# Fitting a nanobody to RimM

The starting design is a 112-residue nanobody directed at RimM, a ribosome maturation factor from Gammaproteobacteria. Every structure and binding effect described here is a computational prediction, and none is a laboratory measurement.

Target sequence, possibly a single domain: MSMKGKETMSNEKIVVGKFGATYGIRGWLKVFSYTDNAESIFDYSPWYINQKGKWVEYKVESWKRHNKGMVAKLEDMDVREDAHLMTNFEIAIDPAVLPELSED

Starting nanobody: EVQLVESGGGLVQAGGSLRLSCVASGITDSLNIMAWYRQPPGNERDWVATIVYPLKIYADSVKGRFTVSRDNAKNTLYLQMNSLEPEDTATYYCWDYDRKIWGQGTLVTVSS

Modelled complex:
Amino acid sequence: MSMKGKETMSNEKIVVGKFGATYGIRGWLKVFSYTDNAESIFDYSPWYINQKGKWVEYKVESWKRHNKGMVAKLEDMDVREDAHLMTNFEIAIDPAVLPELSED
Amino acid sequence: EVQLVESGGGLVQAGGSLRLSCVASGITDSLNIMAWYRQPPGNERDWVATIVYPLKIYADSVKGRFTVSRDNAKNTLYLQMNSLEPEDTATYYCWDYDRKIWGQGTLVTVSS
């Protein structure tokens, strides 16, 4: 899905990716990263997921590479039916978790 | 009163490359969250890329072809555009998120 016409900042959050389809039946979801190093999306916690205009805080329990992409499991997201509700939702982080700019 | 000035636009053949610059003047401290947007003729302004140390974030349509970077000593933001397509034709703007200011834009035309 294209980011055309969409701001990368929403409600003081930085959008860094989005969920794709569910993976398996135990709550895993495909993750599409907008970062140049795709795995960098996992270096920051917590995640905020845009659920119909509201940012809801989640923590990543685990992630792994799968084929040419990545899959992640959120804490307490244990079944496909609940994970499916997250499909196509944006993933953001709070700018406050980023390191100081002194390391150019 | 910070001002942003884009440059580097021009006419380029499809498949070519251009490097855009955005120079910030009047800075009393550092740049932080900066972005490139573009406005195709007759269309709305679309997000292209954001740089916020240590992250570089790209729209799907440009990822792998465009690279955003900055030189903090010169208060300058760059956009390296490779493998240009006619659909990349637009006026390109830089944006300072914290200060809420736009540059004046630089026109990029990609011909087939």

Residues are numbered sequentially along each chain, without an antibody numbering scheme.

The nanobody sits mainly on its CDR2 loop. Binder residues V52 to L55 lie against the target's I14, Y44 and the stretch from L98 to L101, while binder K56 and Y58 pair their backbones with target D36 and Y34. From the framework, K63 hydrogen-bonds to the backbone of target S33 and T35. CDR1, CDR3 and other framework residues touch the target's N-terminal segment.

Each trial modifies the best design so far, called the baseline. Substitutions always refer to the binder.

## CDR2 and the target's loops

Trial 1 is L31R+K56G. L31, in CDR1, has no lasting contact, while K56 shares a backbone hydrogen bond with target D36. The predicted outcome is a decline in binding, and the variant cannot be placed reliably. Glycine may loosen the paired backbone, but the arginine could also be responsible.

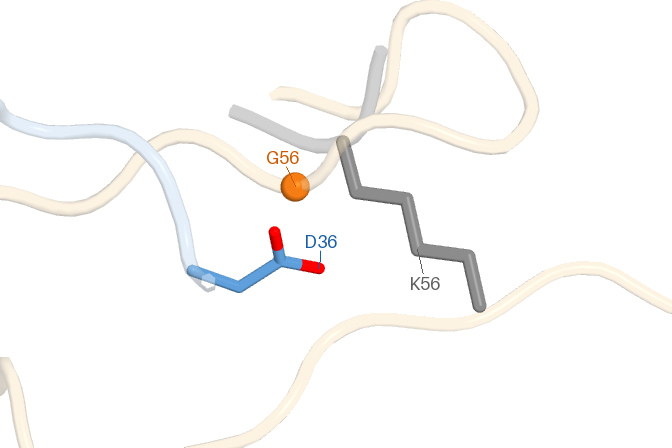
K56G beside target D36, with the old side chain in gray, the new in orange and target residues in blue. Dashes in these pictures mark polar contacts in a single prediction; the text counts only contacts that most of the models share.

Trial 2, Y53E, replaces a CDR2 tyrosine that rests against target P99, E100 and L101. Relative to the baseline, the modelled interaction is weaker, with no clear pose. Glutamate gives up a broad ring and brings negative charge near target E100, either of which could hurt.

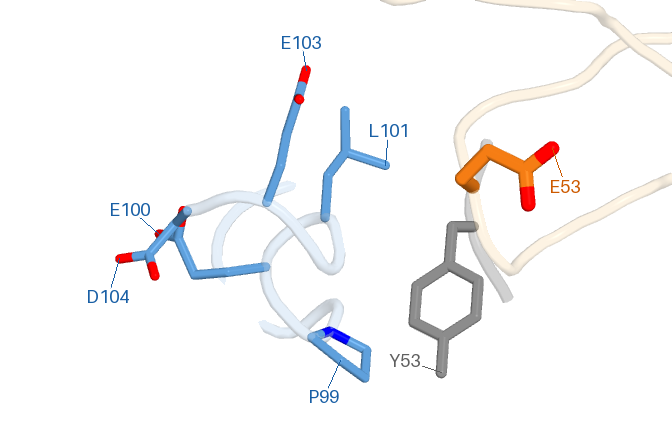
Y53E with target P99, E100, L101, E103 and D104.

Trial 3 is Y58D. The tyrosine pairs its backbone with target Y34 and leans on target D36. All told, this variant is expected to bind more weakly, and its position is uncertain. Aspartate could still make the backbone bond, so the likelier problems are the missing ring and a like charge beside D36.

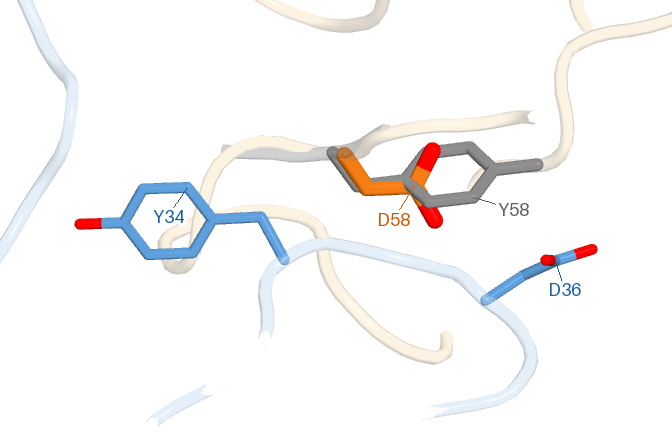
Y58D laid onto the baseline pose, with target Y34 and D36.

Trial 4 makes A59R, at a CDR2 alanine with no persistent contact. The prediction is essentially no change. Arginine finds no steady partner either, which suggests this position contributes little. Elsewhere, binder I33 loses touch with target M9. The substitution is not kept.

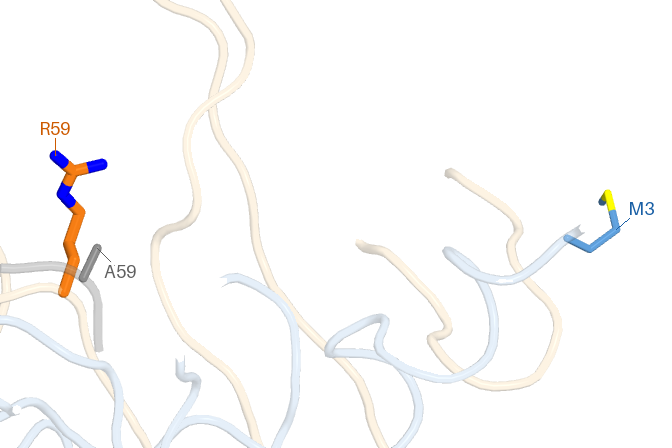
A59R with target M3.

Trial 5, Y53M, again replaces the ring lying along target P99 to L101. The computed interaction is weaker, and no dependable pose emerges. Methionine is uncharged and hydrophobic, so charge repulsion cannot explain both losses at this position. The site probably favors tyrosine's flat shape or its hydroxyl.

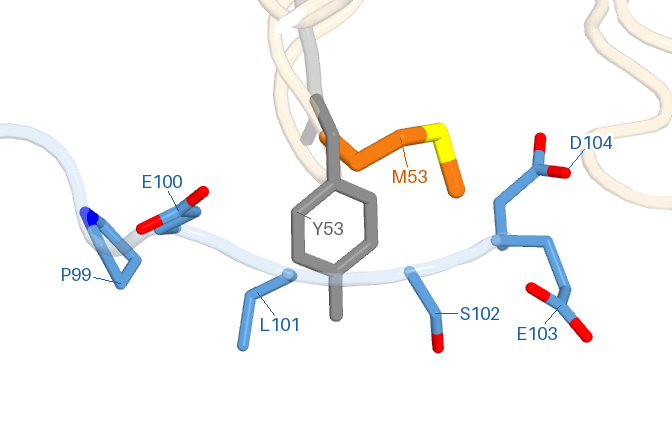
Y53M with target residues P99 through D104.

## The patch around target V16 and Y34

Trial 6 combines I57V+Y97Q. I57, in CDR2, touches target Y34, and Y97, in CDR3, touches target M9. All told, the variant is predicted to bind more strongly, and it becomes the baseline.

The nanobody shifts, letting V57 reach target V16 and T35 as well as Y34, while Q97 only grazes target S10, E12 and K13. Binder I33 trades target M9 for P95, binder L55 gains target T35, and binder P54 loses target L98. Better seating may explain the gain, but neither substitution can be credited alone.

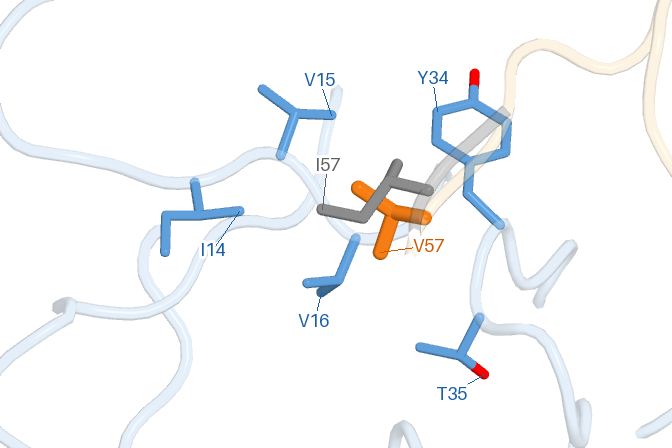
I57V with target I14, V15, V16, Y34 and T35.

Trial 7, V57L, lengthens the side chain facing target V16, Y34 and T35. The result is a large predicted improvement, and L57 is carried forward. The pose shifts again and binder L55 lets go of target T35, but leucine has the same partners that valine had. The contacts alone therefore do not explain the gain. Leucine branches farther from the backbone and may fill this largely hydrophobic patch more snugly.

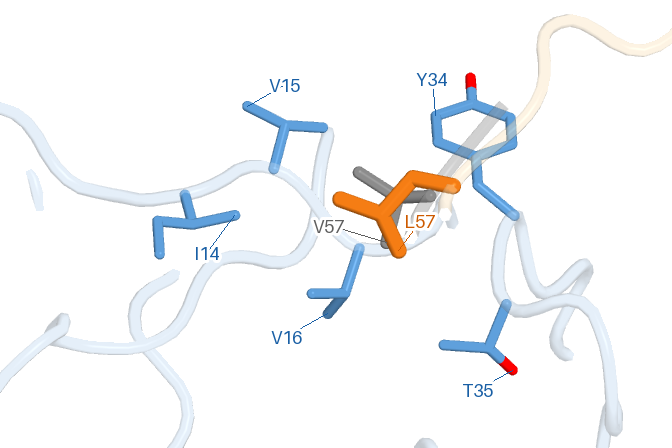
V57L with target I14, V15, V16, Y34 and T35.

## The CDR2 turn beside target L98

Trial 8 is L55V, shortening a leucine that nestles against target Y44 and L98. The modelled interaction becomes much weaker, and the nanobody has no well-defined placement. Valine is also hydrophobic, so reach and shape probably matter here as well as nonpolar character.

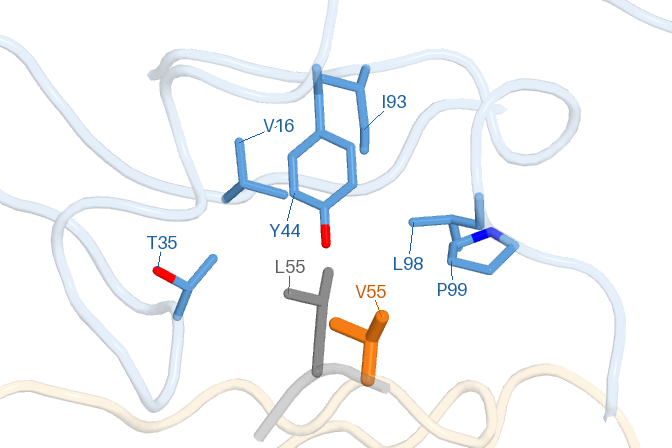
L55V with target V16, T35, Y44, I93, L98 and P99.

Trial 9 pairs V52H+P54S. V52 touches target I14 and L98, and P54 now lies against target L98 and P99. This variant is expected to bind far more weakly. In a shifted pose, H52 keeps valine's partners and binder Y53 picks up target L98, but S54 holds no stable contact. Both substitutions add polarity at a nonpolar surface, and losing proline may relax the turn. Their shares of the loss are unknown.

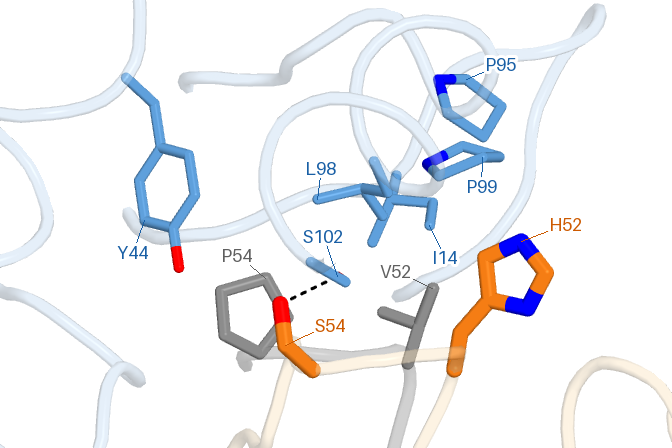
V52H+P54S with target I14, Y44, P95, L98, P99 and S102.

Trial 10, P54W, changes only the proline beside target L98 and P99. Predicted binding declines. Tryptophan reaches target Y44, L98, L101 and E103 and hydrogen-bonds to the L98 backbone, but the nanobody moves. Binder Y53 swaps target L101 for L98, binder K63 gains target Y34, and the backbone bond between binder K56 and target D36 disappears. A bulky residue can apparently gain contacts of its own while disturbing the fit of its neighbors.

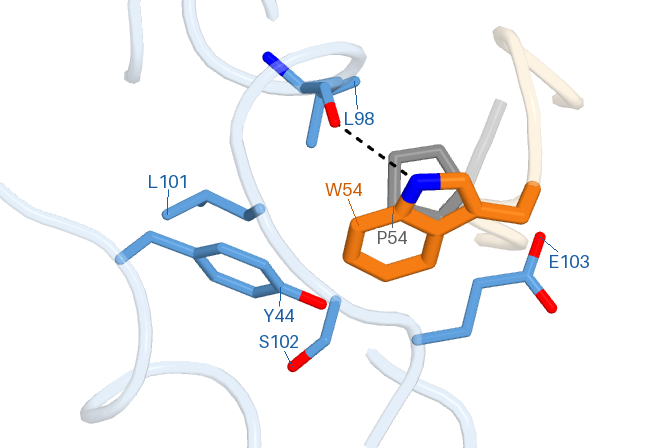
P54W with target Y44, L98, L101, S102 and E103, the old binder laid onto the new pose.

## The CDR2 strand along target Y34 to D36

Trial 11 is L57R, at the leucine seated against target V16, Y34 and T35. Relative to the baseline, the computed interaction is much weaker, with no trustworthy pose. A long, charged side chain is probably hard to accommodate where a compact hydrophobic one sat.

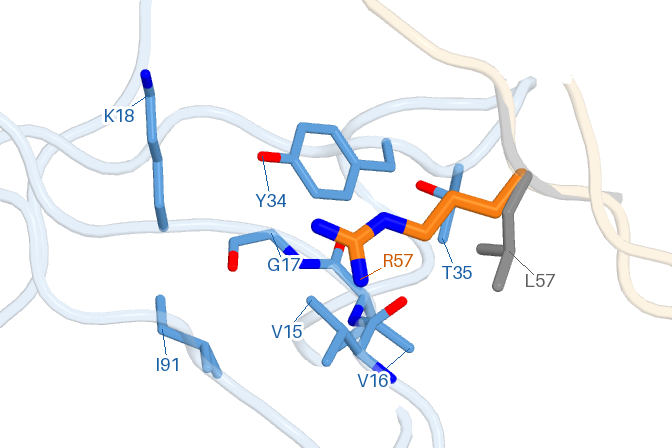
L57R laid onto the baseline pose, with target residues including V16, K18, Y34 and T35.

Trial 12 joins L55I+Y58M. L55 contacts target Y44 and L98, while Y58 bonds to the backbone of target Y34 and rests on D36. All told, the variant is predicted to bind far more weakly, and its placement is unresolved. Isoleucine branches next to the backbone, as valine does, and methionine lacks tyrosine's ring. Either could spoil the fit.

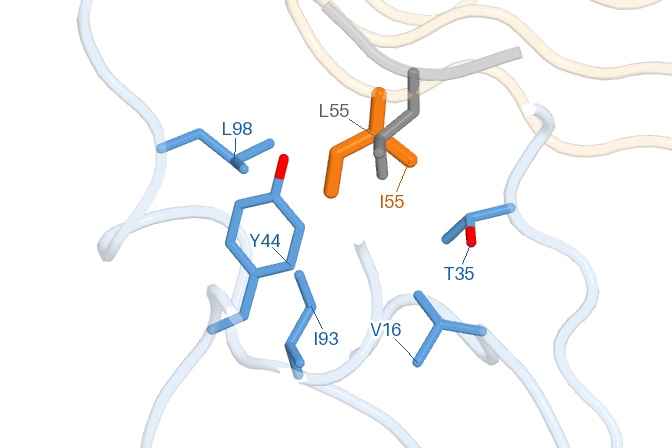
L55I with target V16, T35, Y44, I93 and L98.

## CDR1 and its CDR2 neighbors

Trial 13 makes I33W in CDR1, where the isoleucine now touches target I14 and P95. The predicted outcome is an improvement, and W33 joins the baseline. Tryptophan keeps both partners and extends to target E12 and K13. Its broad ring probably covers more of this surface, and unlike W54 it does so without moving the nanobody.

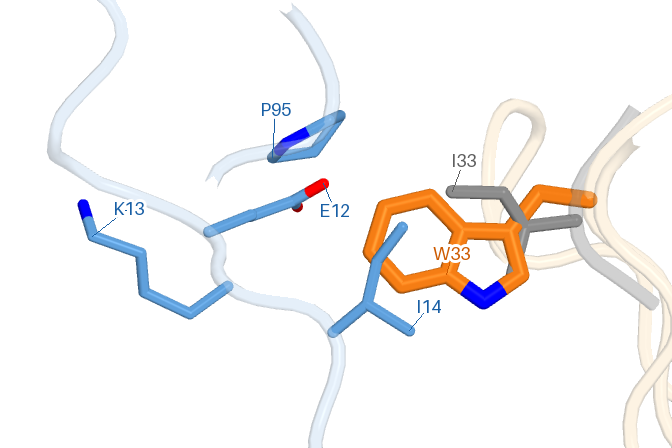
I33W with target E12, K13, I14 and P95.

Trial 14 is L55I+L57Y. The first leucine meets target Y44 and L98, and the second meets target V16, Y34 and T35. The modelled interaction is much weaker, and no convincing pose is found. Tyrosine may be too large for position 57, but isoleucine at 55 is again a suspect, so the cause stays open.

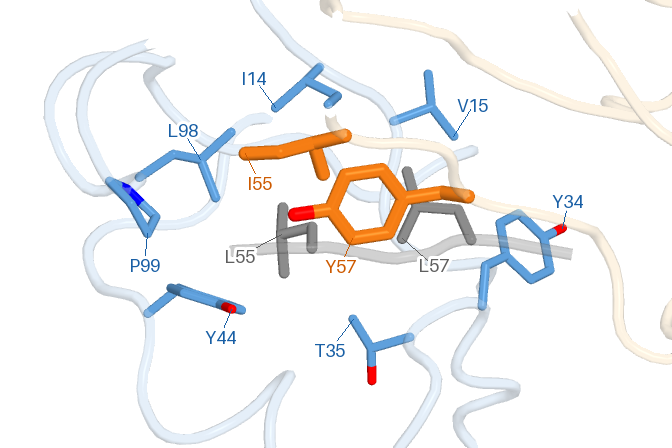
L55I+L57Y with target I14, V15, Y34, T35, Y44, L98 and P99.

Trial 15 combines W33F+Y53K. W33 covers target E12 to I14 and P95. Y53 lies along target P99 to L101 and, in this baseline, hydrogen-bonds to target S102. The variant is expected to bind far more weakly.

The pose shifts, leaving F33 with only target I14 and K53 with only target L101. Binder W47 picks up target M3, while binder K100, in CDR3, loses a salt bridge to target E12. Both substituted positions cover less of the target, which plausibly explains the loss without showing which matters more.

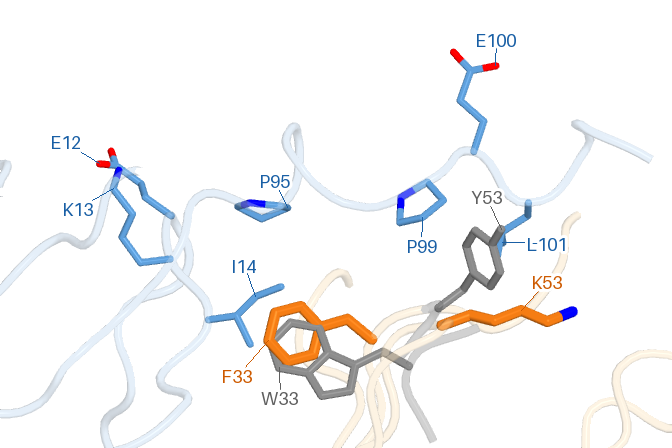
W33F+Y53K with target E12, K13, I14, P95, P99, E100 and L101.

## Backbone and side chains in the middle of CDR2

Trial 16, K56T, changes the residue whose backbone pairs with target D36. Predicted binding is about the same, and the baseline keeps its lysine. Threonine preserves the hydrogen bond, suggesting that the main chain does the work here and the positive charge is dispensable.

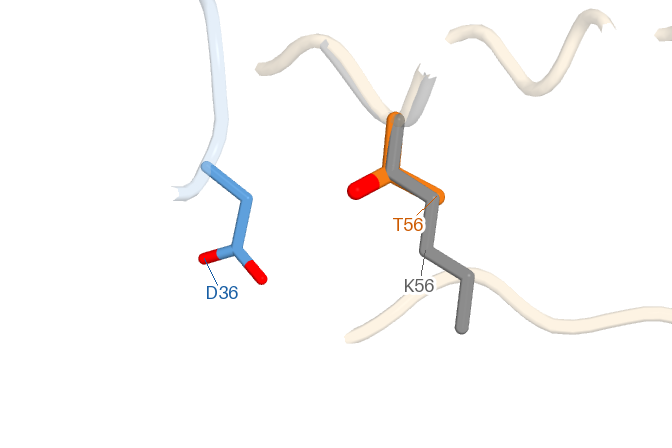
K56T with target D36.

Trial 17 is P54Y+L55P. P54 sits against target L98 and P99, and L55 against target Y44 and L98. The computed interaction is much weaker, with no reliable arrangement of the two proteins. Moving the proline along by one position probably reshapes the turn, while also removing the leucine and adding bulk at 54. These effects cannot be separated.

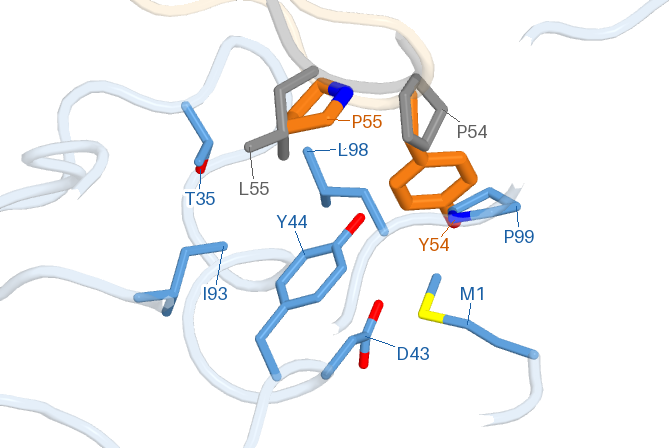
P54Y+L55P laid onto the baseline pose, with target residues including Y44, I93, L98 and P99.

Trial 18, L55D, puts an acid in place of the leucine between target Y44 and L98. All told, the variant is predicted to bind far more weakly, and it settles into no clear pose. Aspartate is shorter than leucine, and burying its charge against these nonpolar side chains would likely be costly.

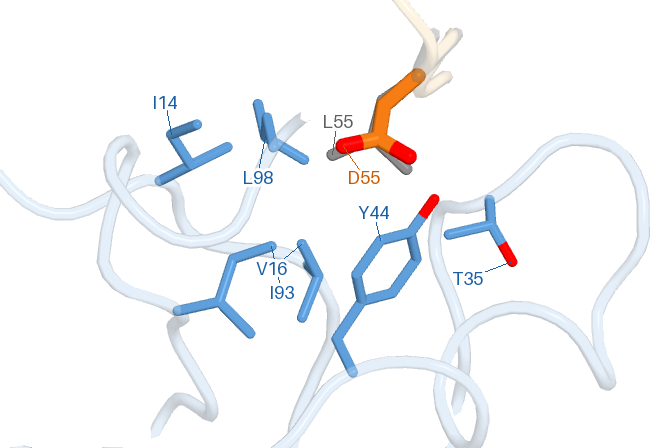
L55D laid onto the baseline pose, with target I14, V16, T35, Y44, I93 and L98.

Trial 19 makes L57P, at the leucine touching target V16, Y34 and T35. The outcome is a decline in predicted binding. Proline retains only Y34. It probably lacks the reach to fill the patch, and it may strain the strand between the paired backbones of binder K56 and Y58.

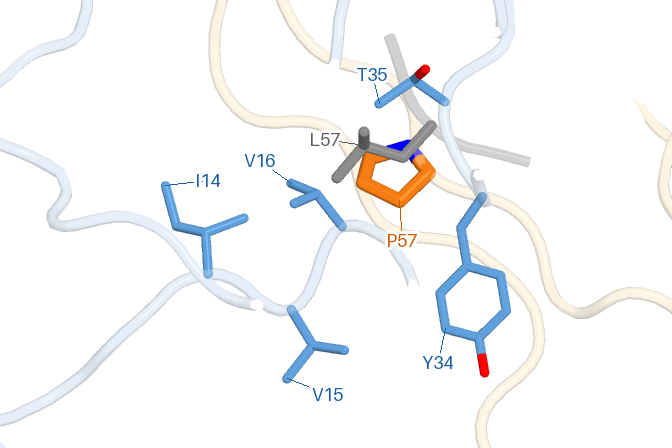
L57P with target I14, V15, V16, Y34 and T35.

## The assembled interface

The best design overall comes from trial 13 and differs from the start by I33W+I57L+Y97Q. Its predicted binding is far better than the starting design's, and its interface is modelled with confidence.

Final nanobody: EVQLVESGGGLVQAGGSLRLSCVASGITDSLNWMAWYRQPPGNERDWVATIVYPLKLYADSVKGRFTVSRDNAKNTLYLQMNSLEPEDTATYYCWDQDRKIWGQGTLVTVSS

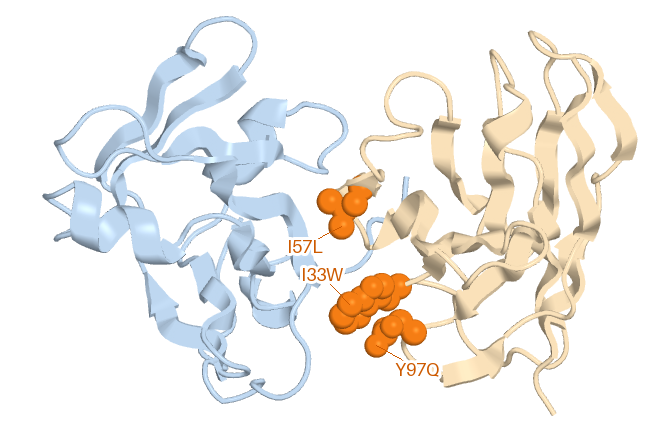
The final complex, with the target in pale blue, the binder in pale orange and the side chains that differ from the start as orange spheres.

## What RimM asks of a binder

The predictions favor a CDR2 that pairs its backbone with target Y34 and D36 while fitting hydrophobic side chains to the surface alongside. Leucine is preferred at binder position 57, against target V16, Y34 and T35, and at 55, against target Y44 and L98. Shortening or charging either lowers predicted binding. Compact V52 and P54 complete the cover of target L98, though V52 is never varied alone.

Aromatic residues are favored around this core: tryptophan at binder position 33 over target E12 to I14 and P95, tyrosine at 53 along target P99 to S102, and tyrosine at 58 beside target D36. Binder K63 and K100 add polar contacts that no trial tests directly, and Q97 has no separately demonstrated benefit. Position 56 tolerates threonine, and 59 tolerates arginine.

The predictions argue against acids at 53, 55 and 58, arginine or proline at 57, and tryptophan at 54. They favor extra bulk where it extends a contact while leaving the CDR2 backbone pairing intact.